Researcher: The site offers an exposed strand edge, with nonpolar side chains scattered among charged ones, so a binder must compete with water for its polar groups while fitting the greasy patches. The target is a bacterial gamma-butyrobetaine hydroxylase-like N-terminal domain-containing protein.

Target sequence: MNQPVKIIEESEREISIVWQDESESRYSAAYLRRSCPCAGCINEWTGEKLLDDTSISDDLTFNGISVVGRYALNFHFSDGHDSGIFSFDFLRKLRSAS

Starting 82-residue minibinder: SNWRVKIPAFFDKDGTDYFSVIVEFDANTGLAILTRYYADSEDAPNYVETKIITEKEAEAKVEEFSQAAREFWREEEKLLNQ

Modelled complex:
């Protein structure tokens, strides 16, 4: 189990997560927004991506970052979108998808 | 340069409440603010403790709390394996 031990707010557009194994992953707000798993962005039954990536500005910023329970983060993006629950498991999988 | 680090609230082994720690360093002053949140979520904390510290102290606190988070996760894993 490789869970987060710190979240570094590198800028208004970028965070890093340091994991238990001392590895580090970096995420832009735009990337996370395009990867949002909420029902408005992904069909929860089929997995079809509903969000058009080109509708998301590369200059998107974080308005807020919240810890959800012991398992996830919620991001408030500058476009007003805040309905995504990004589990630590999901964030790890984003890191490993090269 | 300025920096800000958030450590998830997983290291309070006595309570059922999450808390988180934010350390913010201001390079212009050479000082940092350590903030501890005790709440079910950071958006609605039950109480907040703040402290002004040096950069060296801030770096040490980030490592202290990061290690506490690692221990929290190890204890959770032990309980799941029982």
């Amino acid at each position: 189990m490789n869970q987060p031990v710190k979240i570094i707010e590198e800028s208004e557009r970028e965070i890093s997560i340091v994991w238990q194994d001392e590895s580090e992953s970096r995420y832009s707000a735009a990337y996370l927004r395009r990867s949002c798993p909420c029902a408005g962005c992904i069909n929860e039954w089929t997995g079809e991506k509903l969000l058009d990536d080109t509708s998301i500005s590369d200059d998107l910023t974080f308005n807020g970052i919240s810890v959800v329970g012991r398992y996830a983060l919620n991001f408030h993006f500058s476009d007003g979108h805040d309905s995504g629950i990004f589990s630590f498991d999901f964030l790890r999988k984003l890191r490993s998808a090269s | 340069s300025n920096w800000r680090v958030k450590i998830p609230a997983f290291f309070d082994k006595d309570g059922t409440d999450y808390f988180s720690v934010i350390v913010e360093f201001d390079a212009n002053t050479g000082l940092a603010i350590l903030t501890r949140y005790y709440a079910d979520s950071e958006d609605a904390p039950n109480y907040v403790e703040t402290k002004i510290i040096t950069e060296k102290e801030a770096e040490a606190k980030v490592e202290e709390f990061s290690q506490a988070a690692r221990e929290f996760w190890r204890e959770e894993e032990k309980l799941l394996n029982q």

Modeller: All structures and binding outcomes here are computed, not measured. The binder's first strand pairs with target Ile7 and Glu9, while its helix lies across target Val5, Lys6 and Gln20.

Researcher: Binder Ile7 rests against target Lys6, and loop residue Glu42 has no steady contact. Does Ile7Lys+Glu42Met improve affinity over the starting reference?

Modeller: No, predicted affinity is far poorer, with no reliable bound arrangement. A lysine beside target Lys6 may be repelled, though neither mutation is isolated.

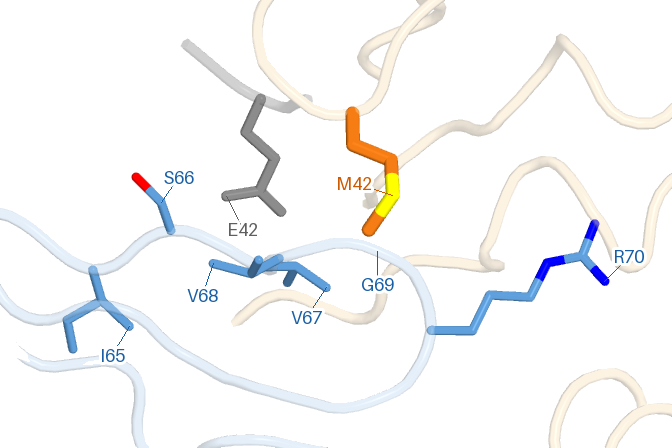
Glu42Met overlaid on the reference pose near target Val67 and Arg70, with the old side chain gray, the new orange and target residues blue. These views use one predicted model apiece and draw its polar contacts as dashes; the text goes by what most predictions agree on, which may be fewer bonds.

Researcher: Binder Thr16 has no regular partner, and helix residue Ser66 grazes target Val5 and Lys6. Is Thr16Asp+Ser66Phe an upgrade?

Modeller: No, it's a predicted downgrade, and the binder's placement becomes uncertain. Phenylalanine may be too bulky where the helix meets the target.

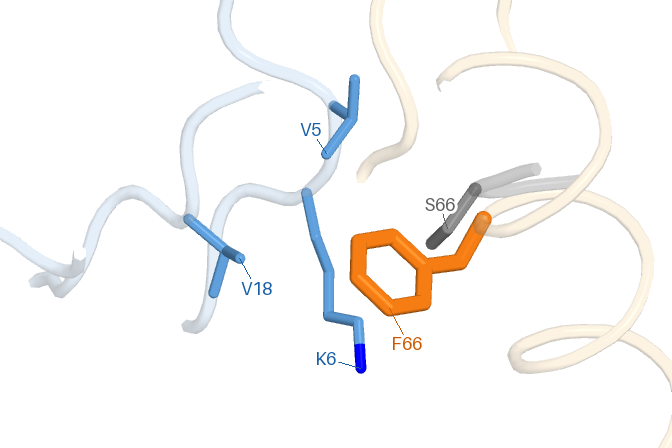
Ser66Phe beside target Val5, Lys6 and Val18.

Researcher: Binder Lys6 pairs with target Ile7 and hydrogen-bonds to target Ile65's backbone; binder Tyr18 makes no lasting contact. Does Lys6Ile+Tyr18Glu favour binding or disfavour it?

Modeller: It greatly favours predicted binding and becomes the reference. Binder Ile6 keeps the pairing and nestles against target Ile7 and Ile65, Glu18 forms a salt bridge with target Arg70, and Pro8 reaches target Phe88. Isoleucine's strand preference and the charge pair could both help.

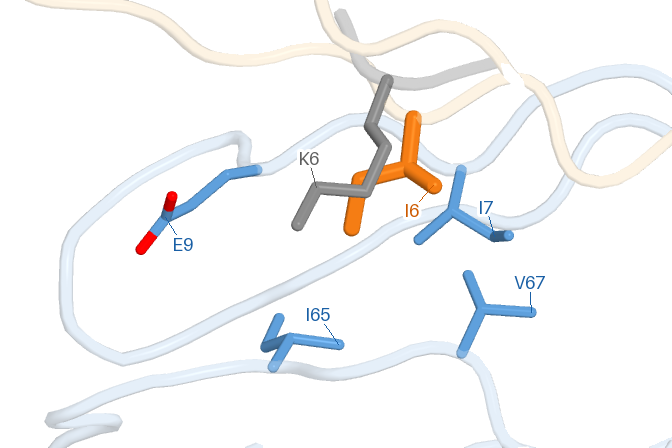
Lys6Ile among target Ile7, Glu9, Ile65 and Val67.

Researcher: Binder Phe11 lacks a steady contact, and helix residue Arg74 brushes target Gln20. Is Phe11Glu+Arg74Asn a gain-of-binding variant?

Modeller: Yes, it gains predicted binding and is carried forward. Binder Asn74 hydrogen-bonds to target Gln20, perhaps because a short amide fits there, while Glu11 stays unengaged. Binder Ala9 replaces Phe10 against target Arg70, so several changes may contribute.

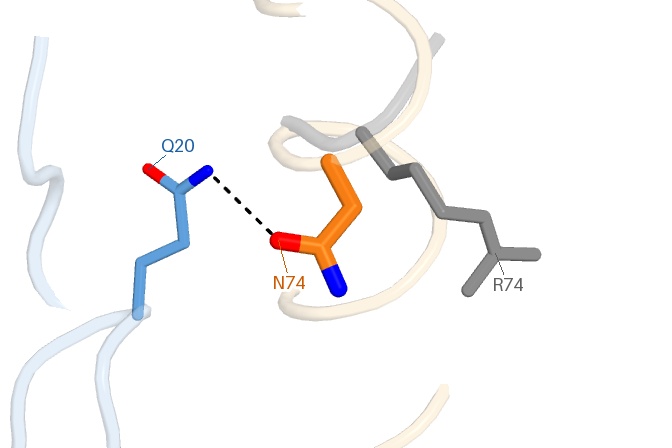
Arg74Asn beside target Gln20.

Researcher: Binder Ile6 touches target Ile7 and Ile65; helix residue Trp73 covers target Met1, Gln3 and Gln20. Does Ile6Leu+Trp73Glu bring stronger binding?

Modeller: No, modelled binding weakens sharply. Leucine keeps the pairing but shifts to target Val67, and glutamate loses target Met1. Altered branching and loss of the broad ring probably loosen the fit.

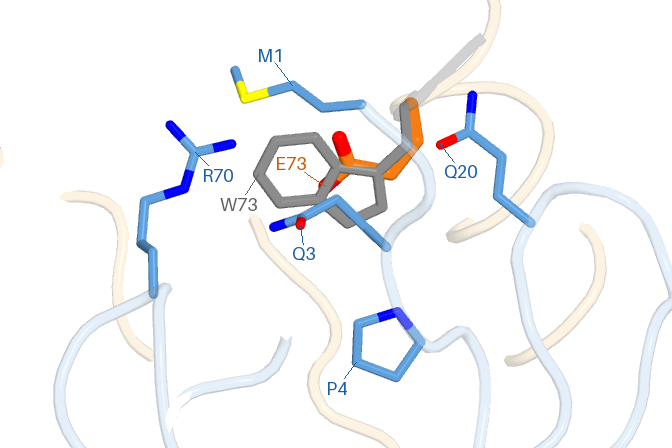
Trp73Glu near target Met1, Gln3 and Gln20.

Researcher: On the binder's third strand, Glu18 bridges to target Arg70 and Ser20 skims target Val67. Does Glu18Tyr+Ser20Ala give better affinity?

Modeller: Yes, predicted affinity is better, making this the reference. Binder Ala20 settles against target Val67, plausibly a better nonpolar match. Binder Tyr18 has no steady contact, but neighbouring Asp17 takes over the salt bridge, which may make the glutamate dispensable.

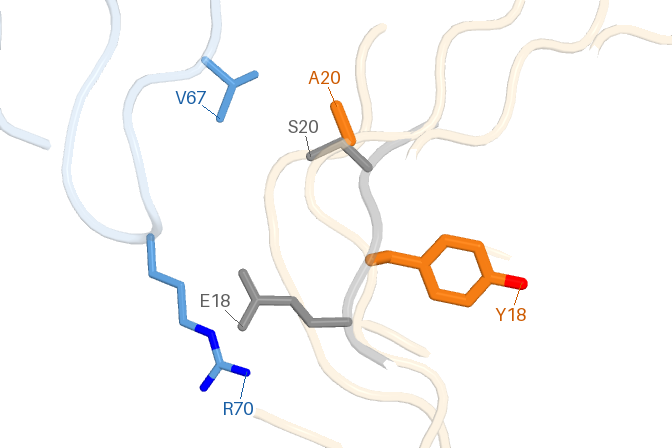
Glu18Tyr+Ser20Ala with target Val67 and Arg70.

Researcher: Binder Glu63 forms a salt bridge with target Lys6, and Trp73 now also touches target Arg70. Is Glu63Trp+Trp73Phe an upgrade?

Modeller: No, it's a predicted sideways move, so the reference stays. The bridge disappears, while binder Phe73 lies against target Gln3, Val5 and Gln20. A smaller aromatic ring apparently suffices.

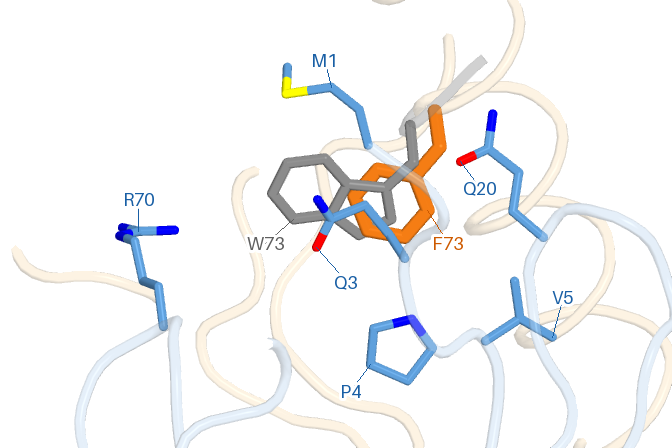
Trp73Phe near target Gln3, Val5 and Gln20.

Researcher: Binder loop residue Pro8 sits among target Pro4, Ile7, Val67 and Phe88, while Glu63 pairs with target Lys6. Does Pro8Ile+Glu63Gln favour binding?

Modeller: It strongly disfavours predicted binding. Isoleucine reaches target Arg70 but loses target Pro4 and Ile7; glutamine only grazes target Lys6. Since losing that bridge is tolerated in the previous trial, proline's compact ring seems the costlier loss.

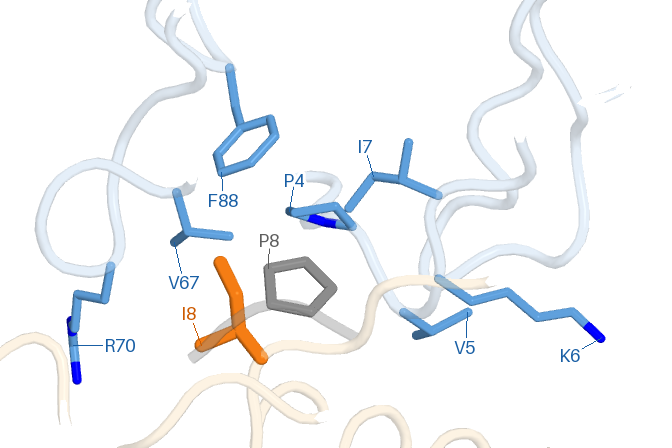
Pro8Ile among target Pro4, Ile7, Val67 and Phe88.

Researcher: The binder's own Arg70 touches target Val5 and hydrogen-bonds to the backbone of target Trp19 and Gln20; binder Asn74 also bonds to that glutamine. Does Arg70Lys+Asn74Glu count as a gain?

Modeller: No, it's predicted to be neutral. Lysine keeps target Val5 and bridges to target Glu22, while glutamate rests on target Gln20. The new charge pair may offset the lost hydrogen bonds.

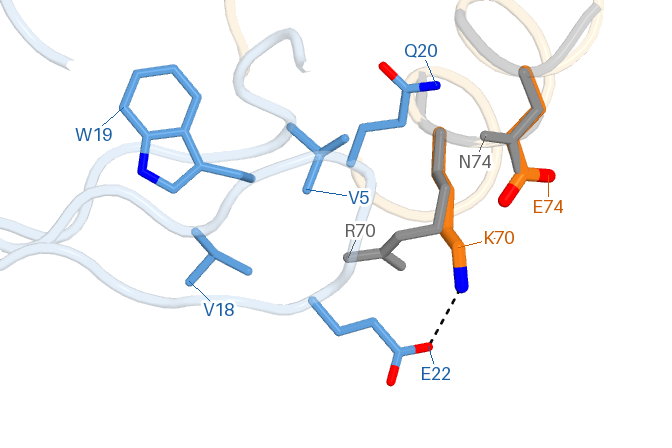
Arg70Lys+Asn74Glu near target Val5, Gln20 and Glu22.

Researcher: Binder Phe19 scarcely reaches target Val67, while binder Arg70 holds the target backbone. Does Phe19Leu+Arg70Tyr strengthen binding?

Modeller: No, computed binding matches the reference. Leucine meets target Arg70, and tyrosine touches target Gln20 and hydrogen-bonds to target Glu22. That looks like an even exchange of contacts.

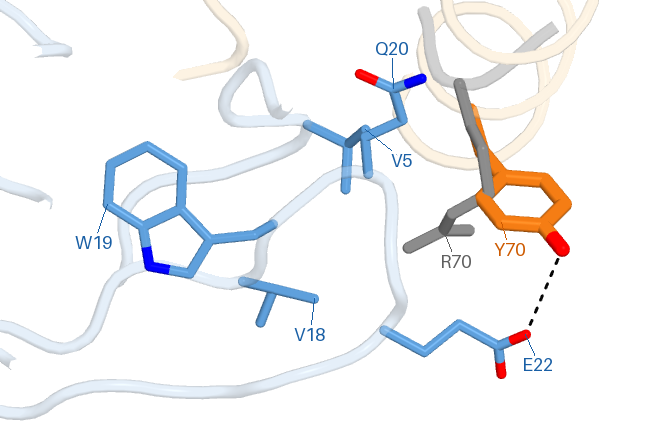
Arg70Tyr near target Trp19, Gln20 and Glu22.

Researcher: Binder Phe19 has only that glancing contact, and fourth-strand Tyr37 has nothing steady. Does Phe19Glu+Tyr37Glu improve affinity?

Modeller: No, expected affinity is about equal. Neither glutamate gains a partner, so both charges probably remain in water.

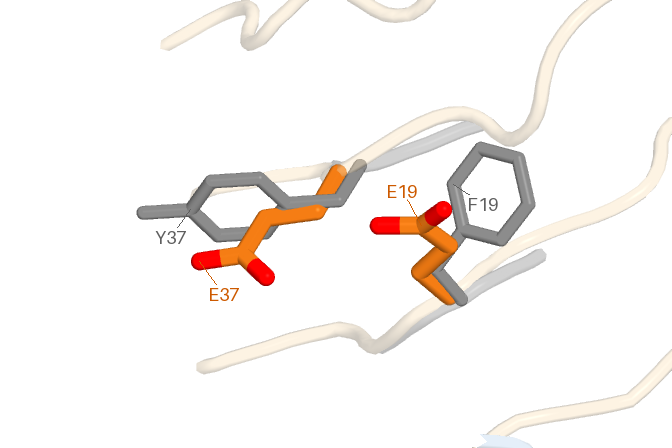
Phe19Glu+Tyr37Glu, with no target residue close enough to draw.

Researcher: Binder Phe72 and Trp73 both lean on target Arg70, the tryptophan also covering target Met1, Gln3 and Gln20. Is Phe72Asp+Trp73Asn an upgrade?

Modeller: No, it's a modelled downgrade. Aspartate hardly reaches target Arg70 despite their opposite charges, and asparagine retains only target Gln3 and Gln20. Small polar groups seem unable to replace the aromatic surface.

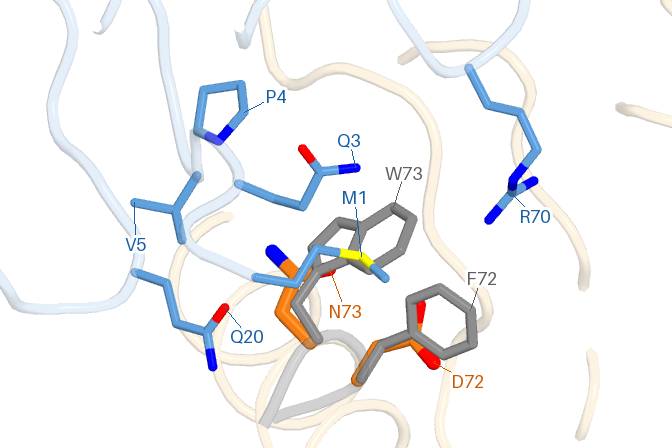
Phe72Asp+Trp73Asn near target Met1, Gln3, Gln20 and Arg70.

Researcher: Binder Pro8 occupies its nonpolar patch, and Ser66 rests against target Val5 and Lys6. Does Pro8Phe+Ser66Glu favour binding or disfavour it?

Modeller: It heavily disfavours predicted binding. Yet phenylalanine adds a backbone hydrogen bond to target Val5 and reaches target Leu73, and glutamate bridges to target Lys6. Binder Asp17 and Glu63 lose their salt bridges, and the patch contact with target Pro4 goes, suggesting the larger ring displaces its surroundings.

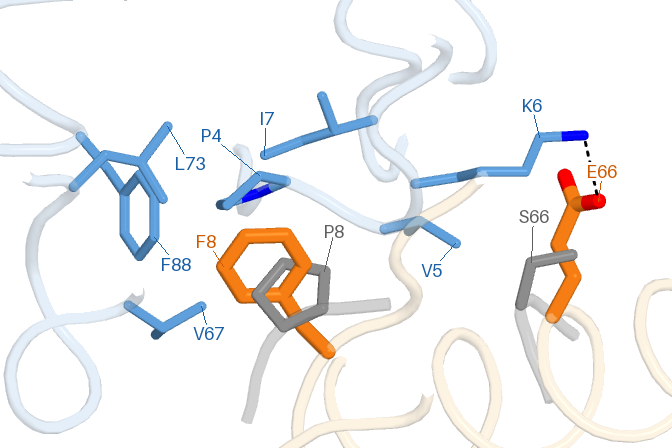
Pro8Phe+Ser66Glu among target Pro4, Val5, Lys6, Leu73 and Phe88.

Researcher: Binder Ile6 contacts target Ile7 and Ile65, and Glu63 bridges to target Lys6. Is Ile6Thr+Glu63Gln a gain-of-binding variant?

Modeller: No, predicted binding is about unchanged. Those side-chain contacts vanish, but the backbone pairing survives. Threonine is beta-branched like isoleucine, so supporting the strand may matter more than burying nonpolar surface.

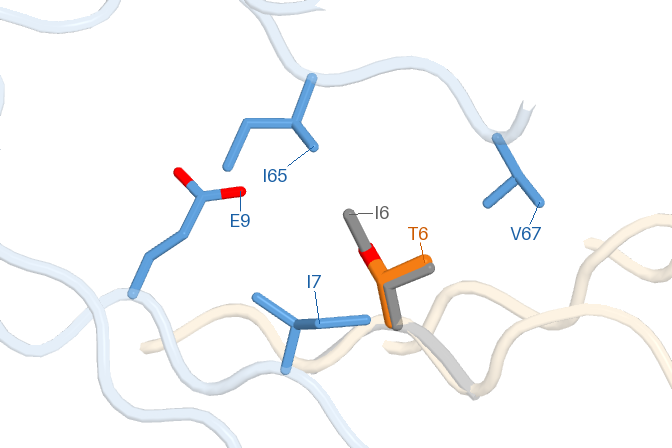
Ile6Thr beside target Ile7 and Ile65.

Researcher: Binder Phe19 grazes target Val67, and binder Arg70 engages target Val5, Trp19 and Gln20. Does Phe19Leu+Arg70Val bring stronger binding?

Modeller: No, modelled binding stays level with the reference. Leucine again meets target Arg70, while valine keeps only target Val5. The arginine's hydrogen bonds appear optional.

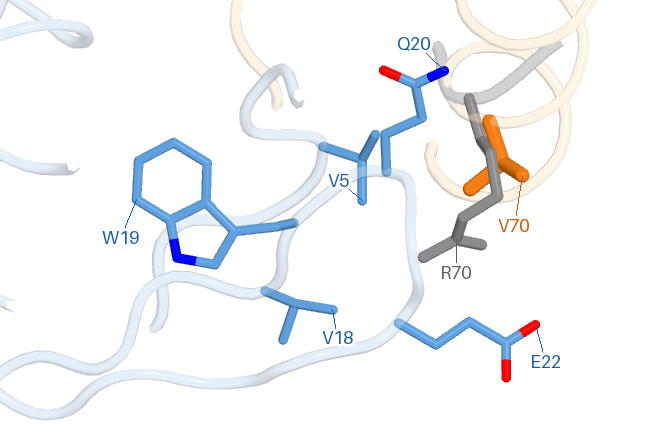
Arg70Val near target Val5, Trp19 and Gln20.

Researcher: Binder Arg4 holds target Glu9 through backbone pairing and a salt bridge; binder Ser66 touches target Val5 and Lys6. Does Arg4Lys+Ser66Glu give better affinity?

Modeller: No, predicted affinity is about equal. Lysine preserves both interactions, and binder Glu66 replaces Glu63 in bridging to target Lys6. Tolerance of this glutamate points to Pro8Phe as the likelier problem in that earlier pair.

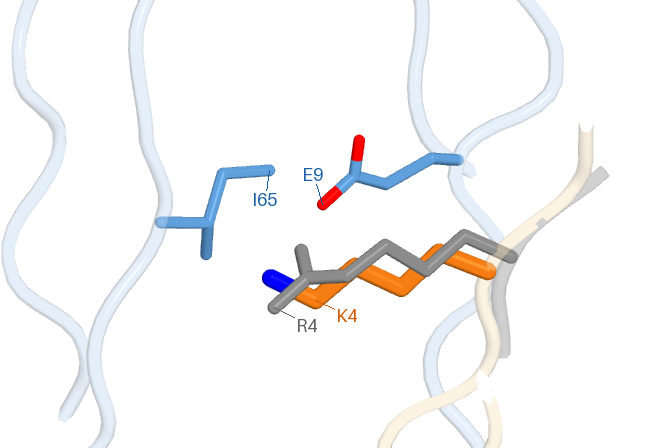
Arg4Lys with target Glu9 and Ile65.

Researcher: Binder Ile6 pairs with target Ile7, while Ser66 sits against target Val5 and Lys6. Is Ile6Asp+Ser66Gln an upgrade?

Modeller: No, it's a large predicted downgrade, leaving no trustworthy placement to inspect. Aspartate suits strands poorly and would put charge beside nonpolar residues, so it is the likelier cause.

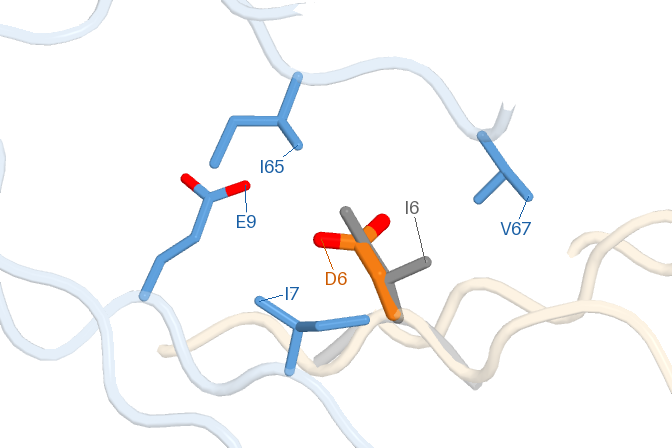
Ile6Asp overlaid on the reference pose near target Ile7, Glu9 and Ile65.

Researcher: Which design ranks best overall?

Modeller: The one carrying Lys6Ile+Phe11Glu+Ser20Ala+Arg74Asn, with Tyr18 restored. Its predicted binding is far better than the starting design's, and its interface is confidently modelled.

Final sequence: SNWRVIIPAFEDKDGTDYFAVIVEFDANTGLAILTRYYADSEDAPNYVETKIITEKEAEAKVEEFSQAAREFWNEEEKLLNQ

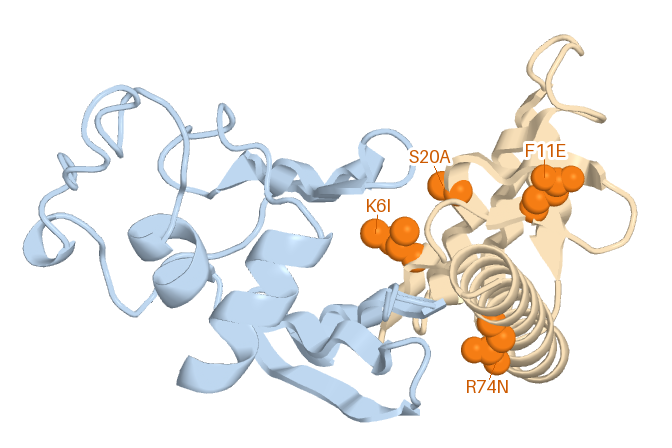
The final complex, target pale blue and binder pale orange, with side chains differing from the start as orange spheres.

Researcher: What does this target want from a binder?

Modeller: Mutations come in pairs, so individual roles are inferred. The predictions favour a strand paired with target Ile7 and Glu9, with a positive side chain at binder position 4 and a beta-branched one at 6, followed by proline at 8. They also favour binder Ala20 against target Val67, an acidic partner for target Arg70, aromatic helix residues at 72 and 73, and Asn74 by target Gln20. Binder positions 19, 63 and 70 appear permissive. The changes to avoid are larger residues at binder position 8, aspartate at 6 and polar replacements for the helix aromatics, and possibly lysine at 7 and phenylalanine at 66.